# Reshaping a nanobody against a RelE/ParE family toxin

How does a binder cover greasy side chains without stranding the charges beside them? That is the problem posed by a largely helical site on this type II toxin-antitoxin system RelE/ParE family toxin from Bacteroidota, where leucines and phenylalanines lie among acidic and basic residues. The structures here are computed, and so is every verdict on whether binding rises, falls or holds.

Target: MKSGFNIIWSDEAKNNLLCIIDYFETNWNEKGLRNFFEKFEKTLQLISQNPQIFRLTNKRKNVRKCVFSKQTSIYYKFENNKVYLITLFDNRQNPKRLKILKVK

Starting nanobody: QVQLQESGGGLVQAGGSLRLSCAASGRTFSVGNMAWFRQTPGKEREFVAAIGRRKGLMLYADSVKGRLTISRGNAKNTVSLQMNVLKPDDTAVYYCAATAKDDGDYRVYWGQGTQVTVSS

Predicted structure:
């Protein structure tokens, strides 16, 4: 029955994903979006099944960092059989997109 | 200044179908991508599907691929989610989301949600 930790999305992580999708759409990069998301889903499965696999970050207590690509990192923590996605940091558009994500 | 309103939720037997709709109103000419998230009991919201404005690029979570279909209306201010072969695990509140440009900055807007309940 139990095959991994439940993934819990923060509001910030949900907004980050929407902005990443918008970045690819705006740049007419369908292949890039599909490749990004395919790898992203596989990475979430890996974290769900083995949440200790990536190293703790020094910046926040109990927060781990997955370097997903040269451009994107996934920050998360886990406890009580749950993985909490804190943020999806993408350095290509992240400063402007994060500034835009002031609304819920 | 975009408002989103979901509709089409309800109770359905396992194996059945529902079609959800979401309409954007207000300053809708700048609405970009539109998406669906869902929140199952005991969990936070999870991504379901998204559709872009320009080319209509579609993206689906693996858990719903082949069963759910996102589509966008001709005026691009509506999005629908056709839900087929529904399972009890699909029981959730479904939320519509949209990006929109507001004075040069993009914002993300969320609807209030519509309940989908799939009975066994």

Numbering is sequential along each chain, with no antibody scheme. Swaps are always in the binder, and the toxin's residues are labelled "target". Each variant is compared with the baseline, the best design so far.

## 1. G52W/L57I/A97K

In CDR2, G52 grazes target E25, while L57 bonds to it through the backbone and lies against target E30 and L33. CDR3's A97 skims target L18. Following G52W/L57I/A97K, the complex is predicted to be less stable. No reliable pose emerges; tryptophan may simply need more room than glycine leaves.

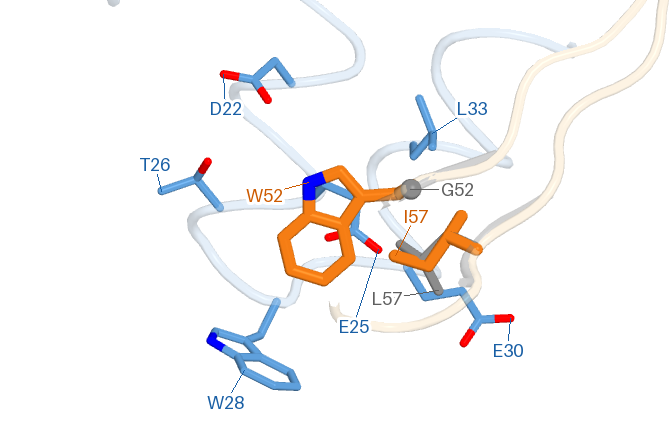
L57I and G52W laid onto the earlier pose near target E25, E30 and L33, with old side chains gray, new ones orange and target residues blue. Only one of the repeated predictions is pictured each time, with dashes for its possible hydrogen bonds; a bond that most other predictions lack is treated as absent in the text.

## 2. D105M/Y106D/R107Y

Of these CDR3 residues, only Y106 reaches the target, brushing its D22 and R97. Carrying D105M/Y106D/R107Y, the binder is expected to interact more weakly than the baseline. Its placement is uncertain, though an aspartate near target D22 could cause repulsion.

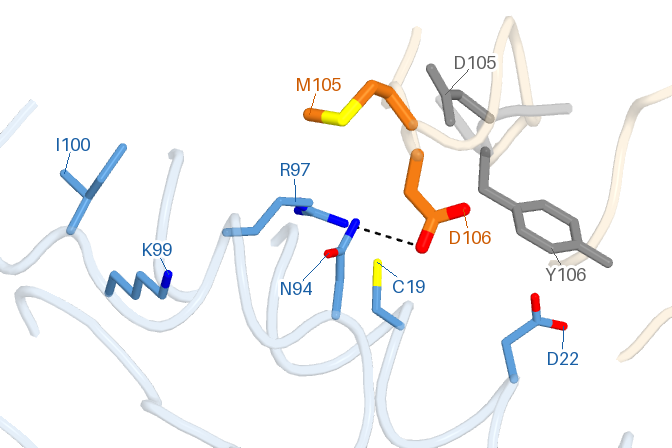
Y106D and D105M near target C19, D22 and R97.

## 3. M58K/T99N

M58 in CDR2 just reaches target R34, and T99 in CDR3 rests on target L18. Were the binder to take on M58K/T99N, the predicted result would be a large improvement in binding. The pose shifts: K58 makes a backbone hydrogen bond to target E30, N99 stays on target L18, and framework R45 no longer sits close to the like-charged target K14. The benefit may come from this reseating. Both swaps enter the baseline.

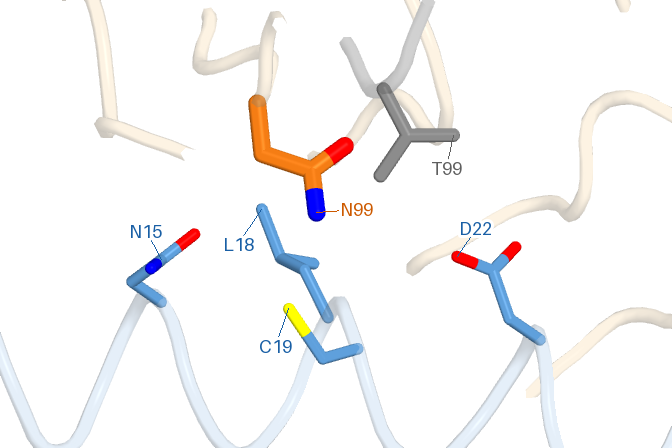
T99N near target N15, L18 and D22.

## 4. L59Y/N99S

CDR2's L59 nestles against target L33 and F37, and N99 against target L18. The model's verdict on L59Y/N99S is severely impaired binding. Without a dependable pose, we can only suspect that tyrosine's bulk and hydroxyl suit this oily patch poorly.

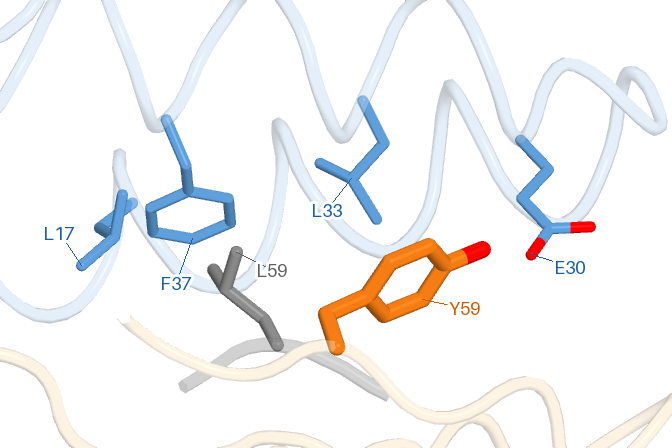
L59Y near target L17, L33 and F37.

## 5. G32R/G52A/K55L

G32 in CDR1 has no lasting contact, G52 skims target I21 and E25, and K55 lies along target E25, hydrogen bonding with it. Predicted binding after G32R/G52A/K55L is improved. In a shifted pose, R32 forms a salt bridge with target D22, A52 meets target E25, and L55 spreads over target E25, E30 and L33. Framework E44 also pairs with target K82. Charge pairing and added nonpolar contact probably both help, and all three swaps are kept.

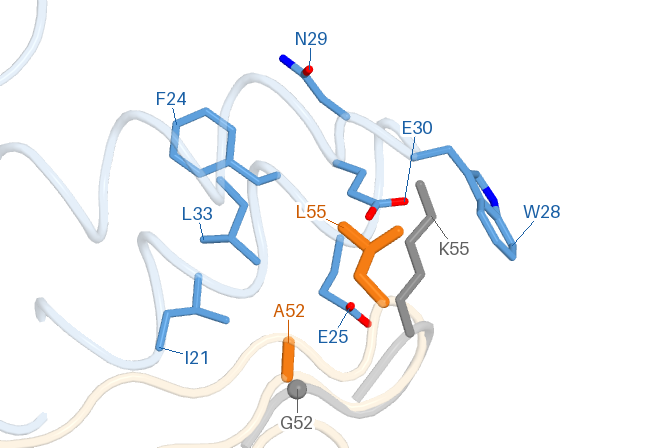
K55L and G52A near target E25, E30 and L33, with the old binder laid onto the new pose.

## 6. A52H/L55N/L57E

A52 and L55 both touch target E25, and L57 now covers target L33, R34 and F37. Following A52H/L55N/L57E, the modelled complex is far less stable. No convincing pose remains, plausibly because polar groups are costly to bury where leucines sat.

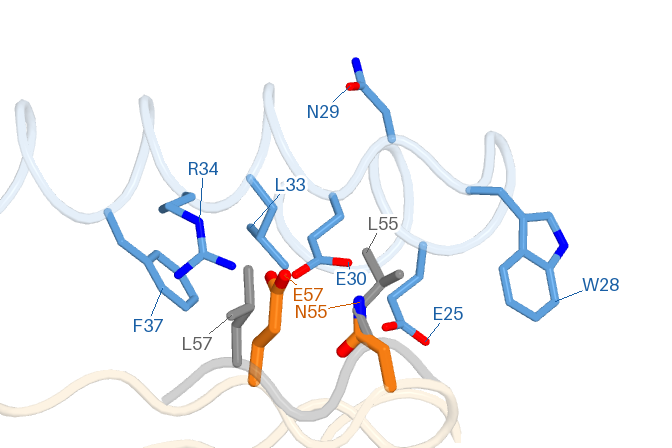
L55N and L57E laid onto the earlier pose near target E25, L33 and F37.

## 7. L57F/L59Y/A97V

L57 sits on target L33, R34 and F37, L59 on target L17, F37 and F40, and A97 at the edge of target L18. Carrying L57F/L59Y/A97V, the binder forms a much weaker predicted interaction. F57 keeps its partners and V97 settles on target L18, but Y59 loses target L17 and E44's salt bridge to target K82 disappears. The larger side chains may disturb the fit across the interface.

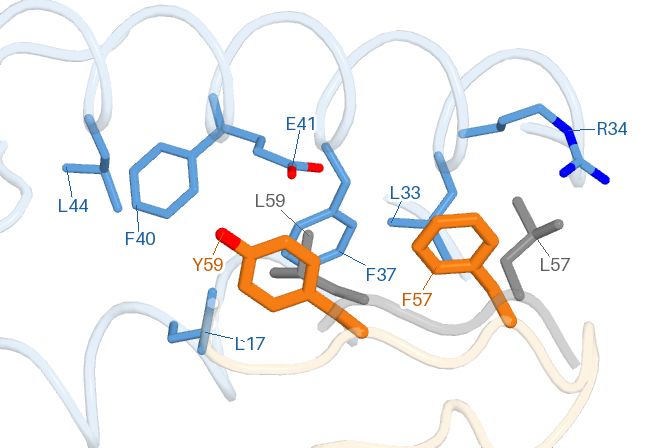
L57F and L59Y near target L17, L33, F37 and F40.

## 8. R54I/Y106F

CDR2's R54 leans on target W28 and bonds to target E25 through the backbone, while Y106 touches target C19 and D22. With R54I/Y106F, the expected result is a loss of binding. Yet those contacts persist, F106 adds target L18, and only E44's packing against target K82 goes. The contacts explain little, though losing a positive charge near acidic residues may matter.

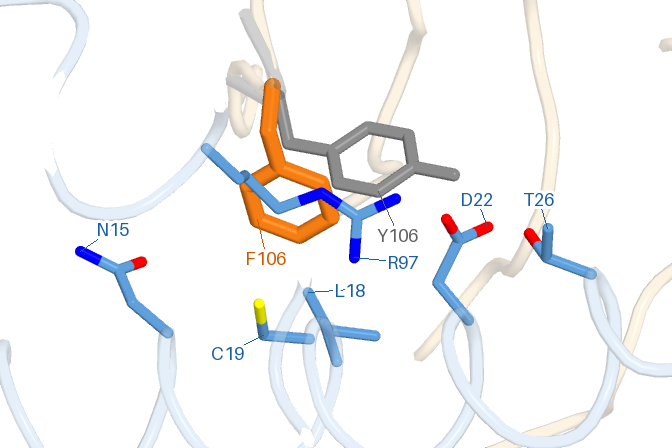
Y106F near target L18, C19 and D22.

## 9. L55I/K58P/L59P

L55 contacts target E25, E30 and L33, K58 grazes target F37, and L59 covers target L17, F37 and F40. Model output for L55I/K58P/L59P shows greatly impaired binding. No trustworthy pose is found. Adjacent prolines remove backbone hydrogen bond donors and could distort the strand leaving CDR2.

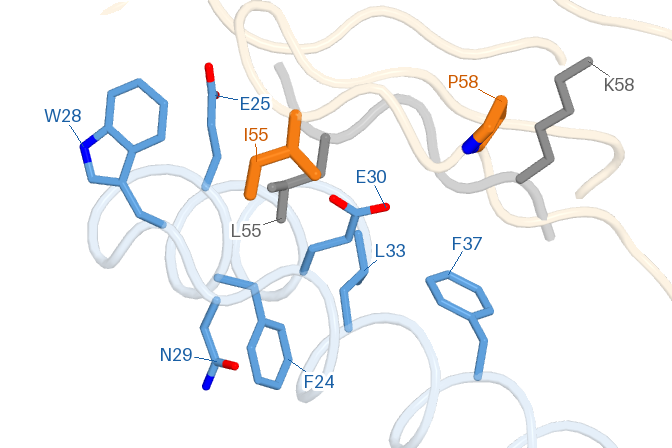
L55I and K58P near target E25, L33 and F37.

## 10. L55F/K58N/N99F

L55 and K58 start from the same contacts, and N99 touches target L18 and hydrogen bonds to its backbone. After L55F/K58N/N99F, computed binding is improved. F55 lies against target N29 and E30, N58 stays peripheral, and F99 spans target L18, C19 and D22. CDR1's N33 now bonds to the backbone of target L18. The rings' broader coverage is a plausible reason, though no swap is isolated. All three join the baseline.

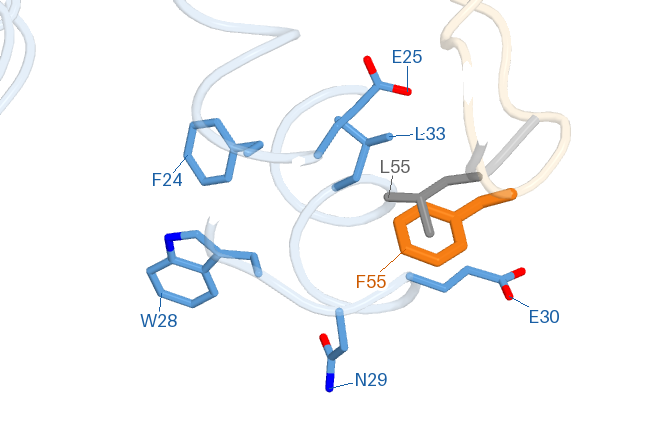
L55F near target N29, E30 and L33.

## 11. R32P/R53G/F55Q

R32 pairs with target D22 and hydrogen bonds to target T26, R53 makes a backbone bond to target E25, and F55 covers target N29 and E30. Following R32P/R53G/F55Q, predicted stability falls steeply. The binder cannot be placed reliably, perhaps because it gives up both the ring and the arginines facing this acidic stretch.

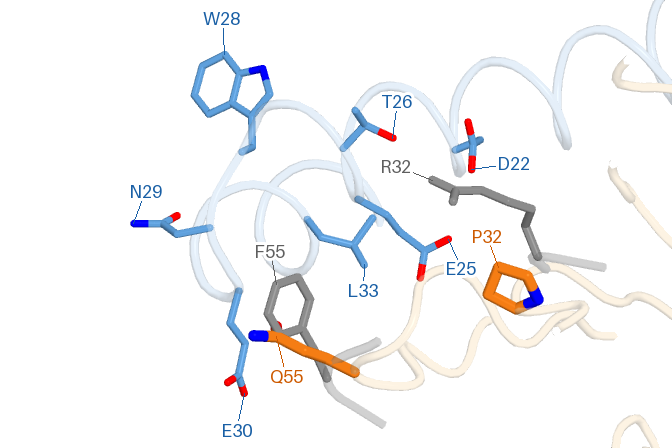
F55Q and R32P laid onto the earlier pose near target D22, T26, N29 and E30.

## 12. A35V/G104E/Y106W

CDR1's A35 brushes target L18; in CDR3, G104 brushes target R97 and Y106 rests against it. Carrying A35V/G104E/Y106W, the binder is modelled as interacting far more weakly. V35 reaches target L18, E104 finds no stable partner, and W106 leaves target R97 for target N15 and C19. These contacts do not account for so large a drop.

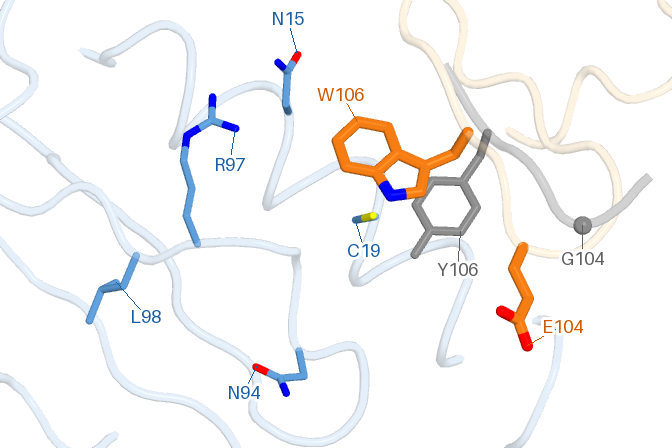
Y106W and G104E near target N15, C19 and R97.

## 13. N33A/Y106F/R107Y

N33 bonds to the backbone of target L18 and touches target I21. Y106 meets target R97, while R107 has no steady partner. Were the binder to adopt N33A/Y106F/R107Y, a large loss of binding would be expected. The pose moves, bringing F106 to target L18, C19 and K99, and Y107 to target L101. Alanine cannot make N33's bond, and the binder's F37 and R45 release target W9. The new contacts apparently fail to compensate.

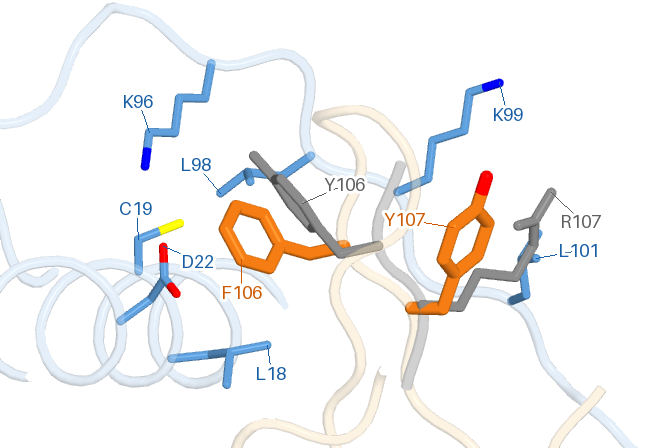
Y106F and R107Y near target L18, K99 and L101, with the old binder laid onto the new pose.

## 14. A50E/F55S/K101Y

A50 sits just within reach of target I21, F55 covers target N29 and E30, and CDR3's K101 forms a salt bridge with target D22. For A50E/F55S/K101Y, the model gives sharply impaired binding. No credible pose results. An acid beside isoleucine, a missing ring and a lost charge pair could each contribute.

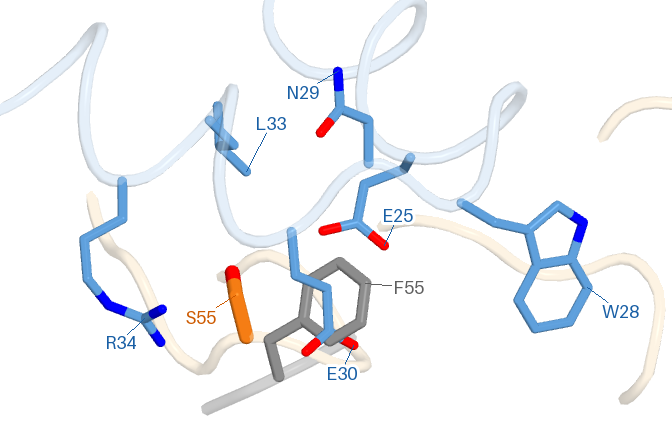
F55S near target N29, E30 and L33.

## 15. R54N/F55Q/L57W

R54 hydrogen bonds with target E25, F55 lies on target N29 and E30, and L57 on target L33, R34 and F37. Predicted binding after R54N/F55Q/L57W is much reduced. N54 still bonds to target E25, but Q55 loses steady contact and W57 moves toward target F24 and W28. The shifted binder also loses framework contacts with target W9 and K82, suggesting that reshaping CDR2 unseats distant parts of the interface.

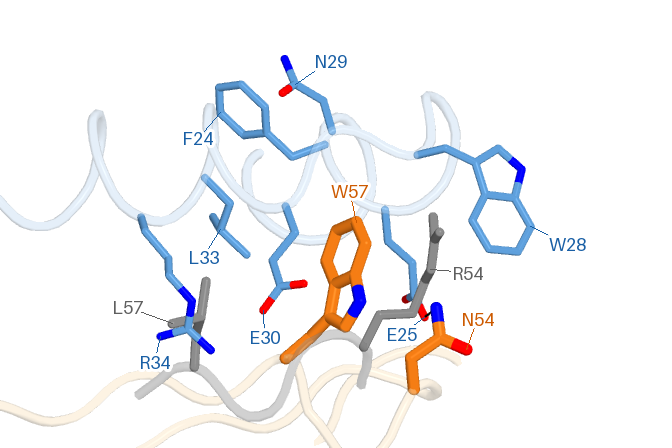
L57W and R54N near target F24, E25 and W28.

## 16. F55L/L57I/V108P

F55 and L57 begin as before, and CDR3's V108 touches target N15 and L18. Following F55L/L57I/V108P, the computed complex is less stable. L55 moves to target E25 and L33, while I57 and P108 retain the old partners. However, K101's salt bridge to target D22 and Y60's backbone bond to target E41 vanish, so modest shape changes may cost polar contacts elsewhere.

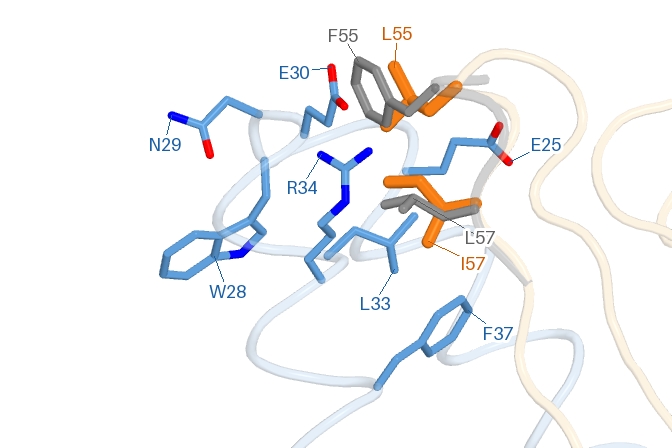
L57I and F55L near target E25, L33 and F37.

## What this target wants

The best design is variant 10, which differs from the start by G32R/G52A/K55F/M58N/T99F. It is predicted to bind far better than the starting nanobody, with a confidently modelled interface.

Final nanobody: QVQLQESGGGLVQAGGSLRLSCAASGRTFSVRNMAWFRQTPGKEREFVAAIARRFGLNLYADSVKGRLTISRGNAKNTVSLQMNVLKPDDTAVYYCAAFAKDDGDYRVYWGQGTQVTVSS

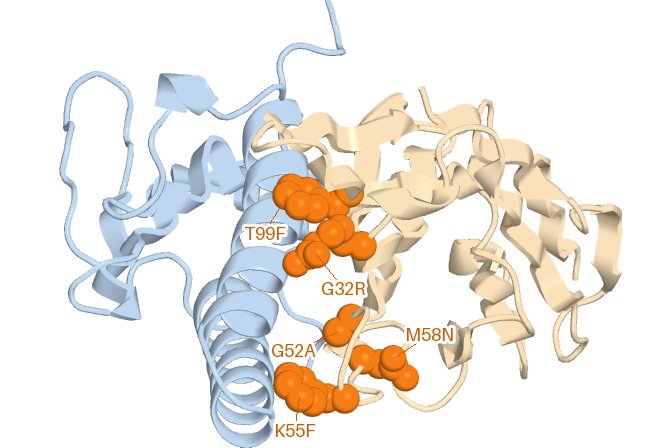
The final complex, with the target pale blue, the binder pale orange and side chains that differ from the start as orange spheres.

Swaps always came in groups, so preferences at single positions remain inferences. The predictions favor positive side chains at binder positions 32 and 101 to pair with target D22, asparagine at 33 for the backbone of target L18, and phenylalanine at 99 to cover that leucine.

In CDR2 they favor a small residue at 52, backbone bonds from R53 and R54 to target E25, and a nonpolar side chain at 55, with phenylalanine in the best design. Leucines at 57 and 59 suit the patch around target L17, L33, F37 and F40; every variant replacing either fared worse, as did every variant replacing Y106.

The framework carries the rest: binder F37, R45, F47 and W110 meet the surface around target W9 and K14, while E44 and K65 pair with target K82 and E41. The predictions argue against bulk at 52, 57 and 59, neutral polar residues at 55, prolines at 58 and 59, and new contacts gained at the expense of these salt bridges.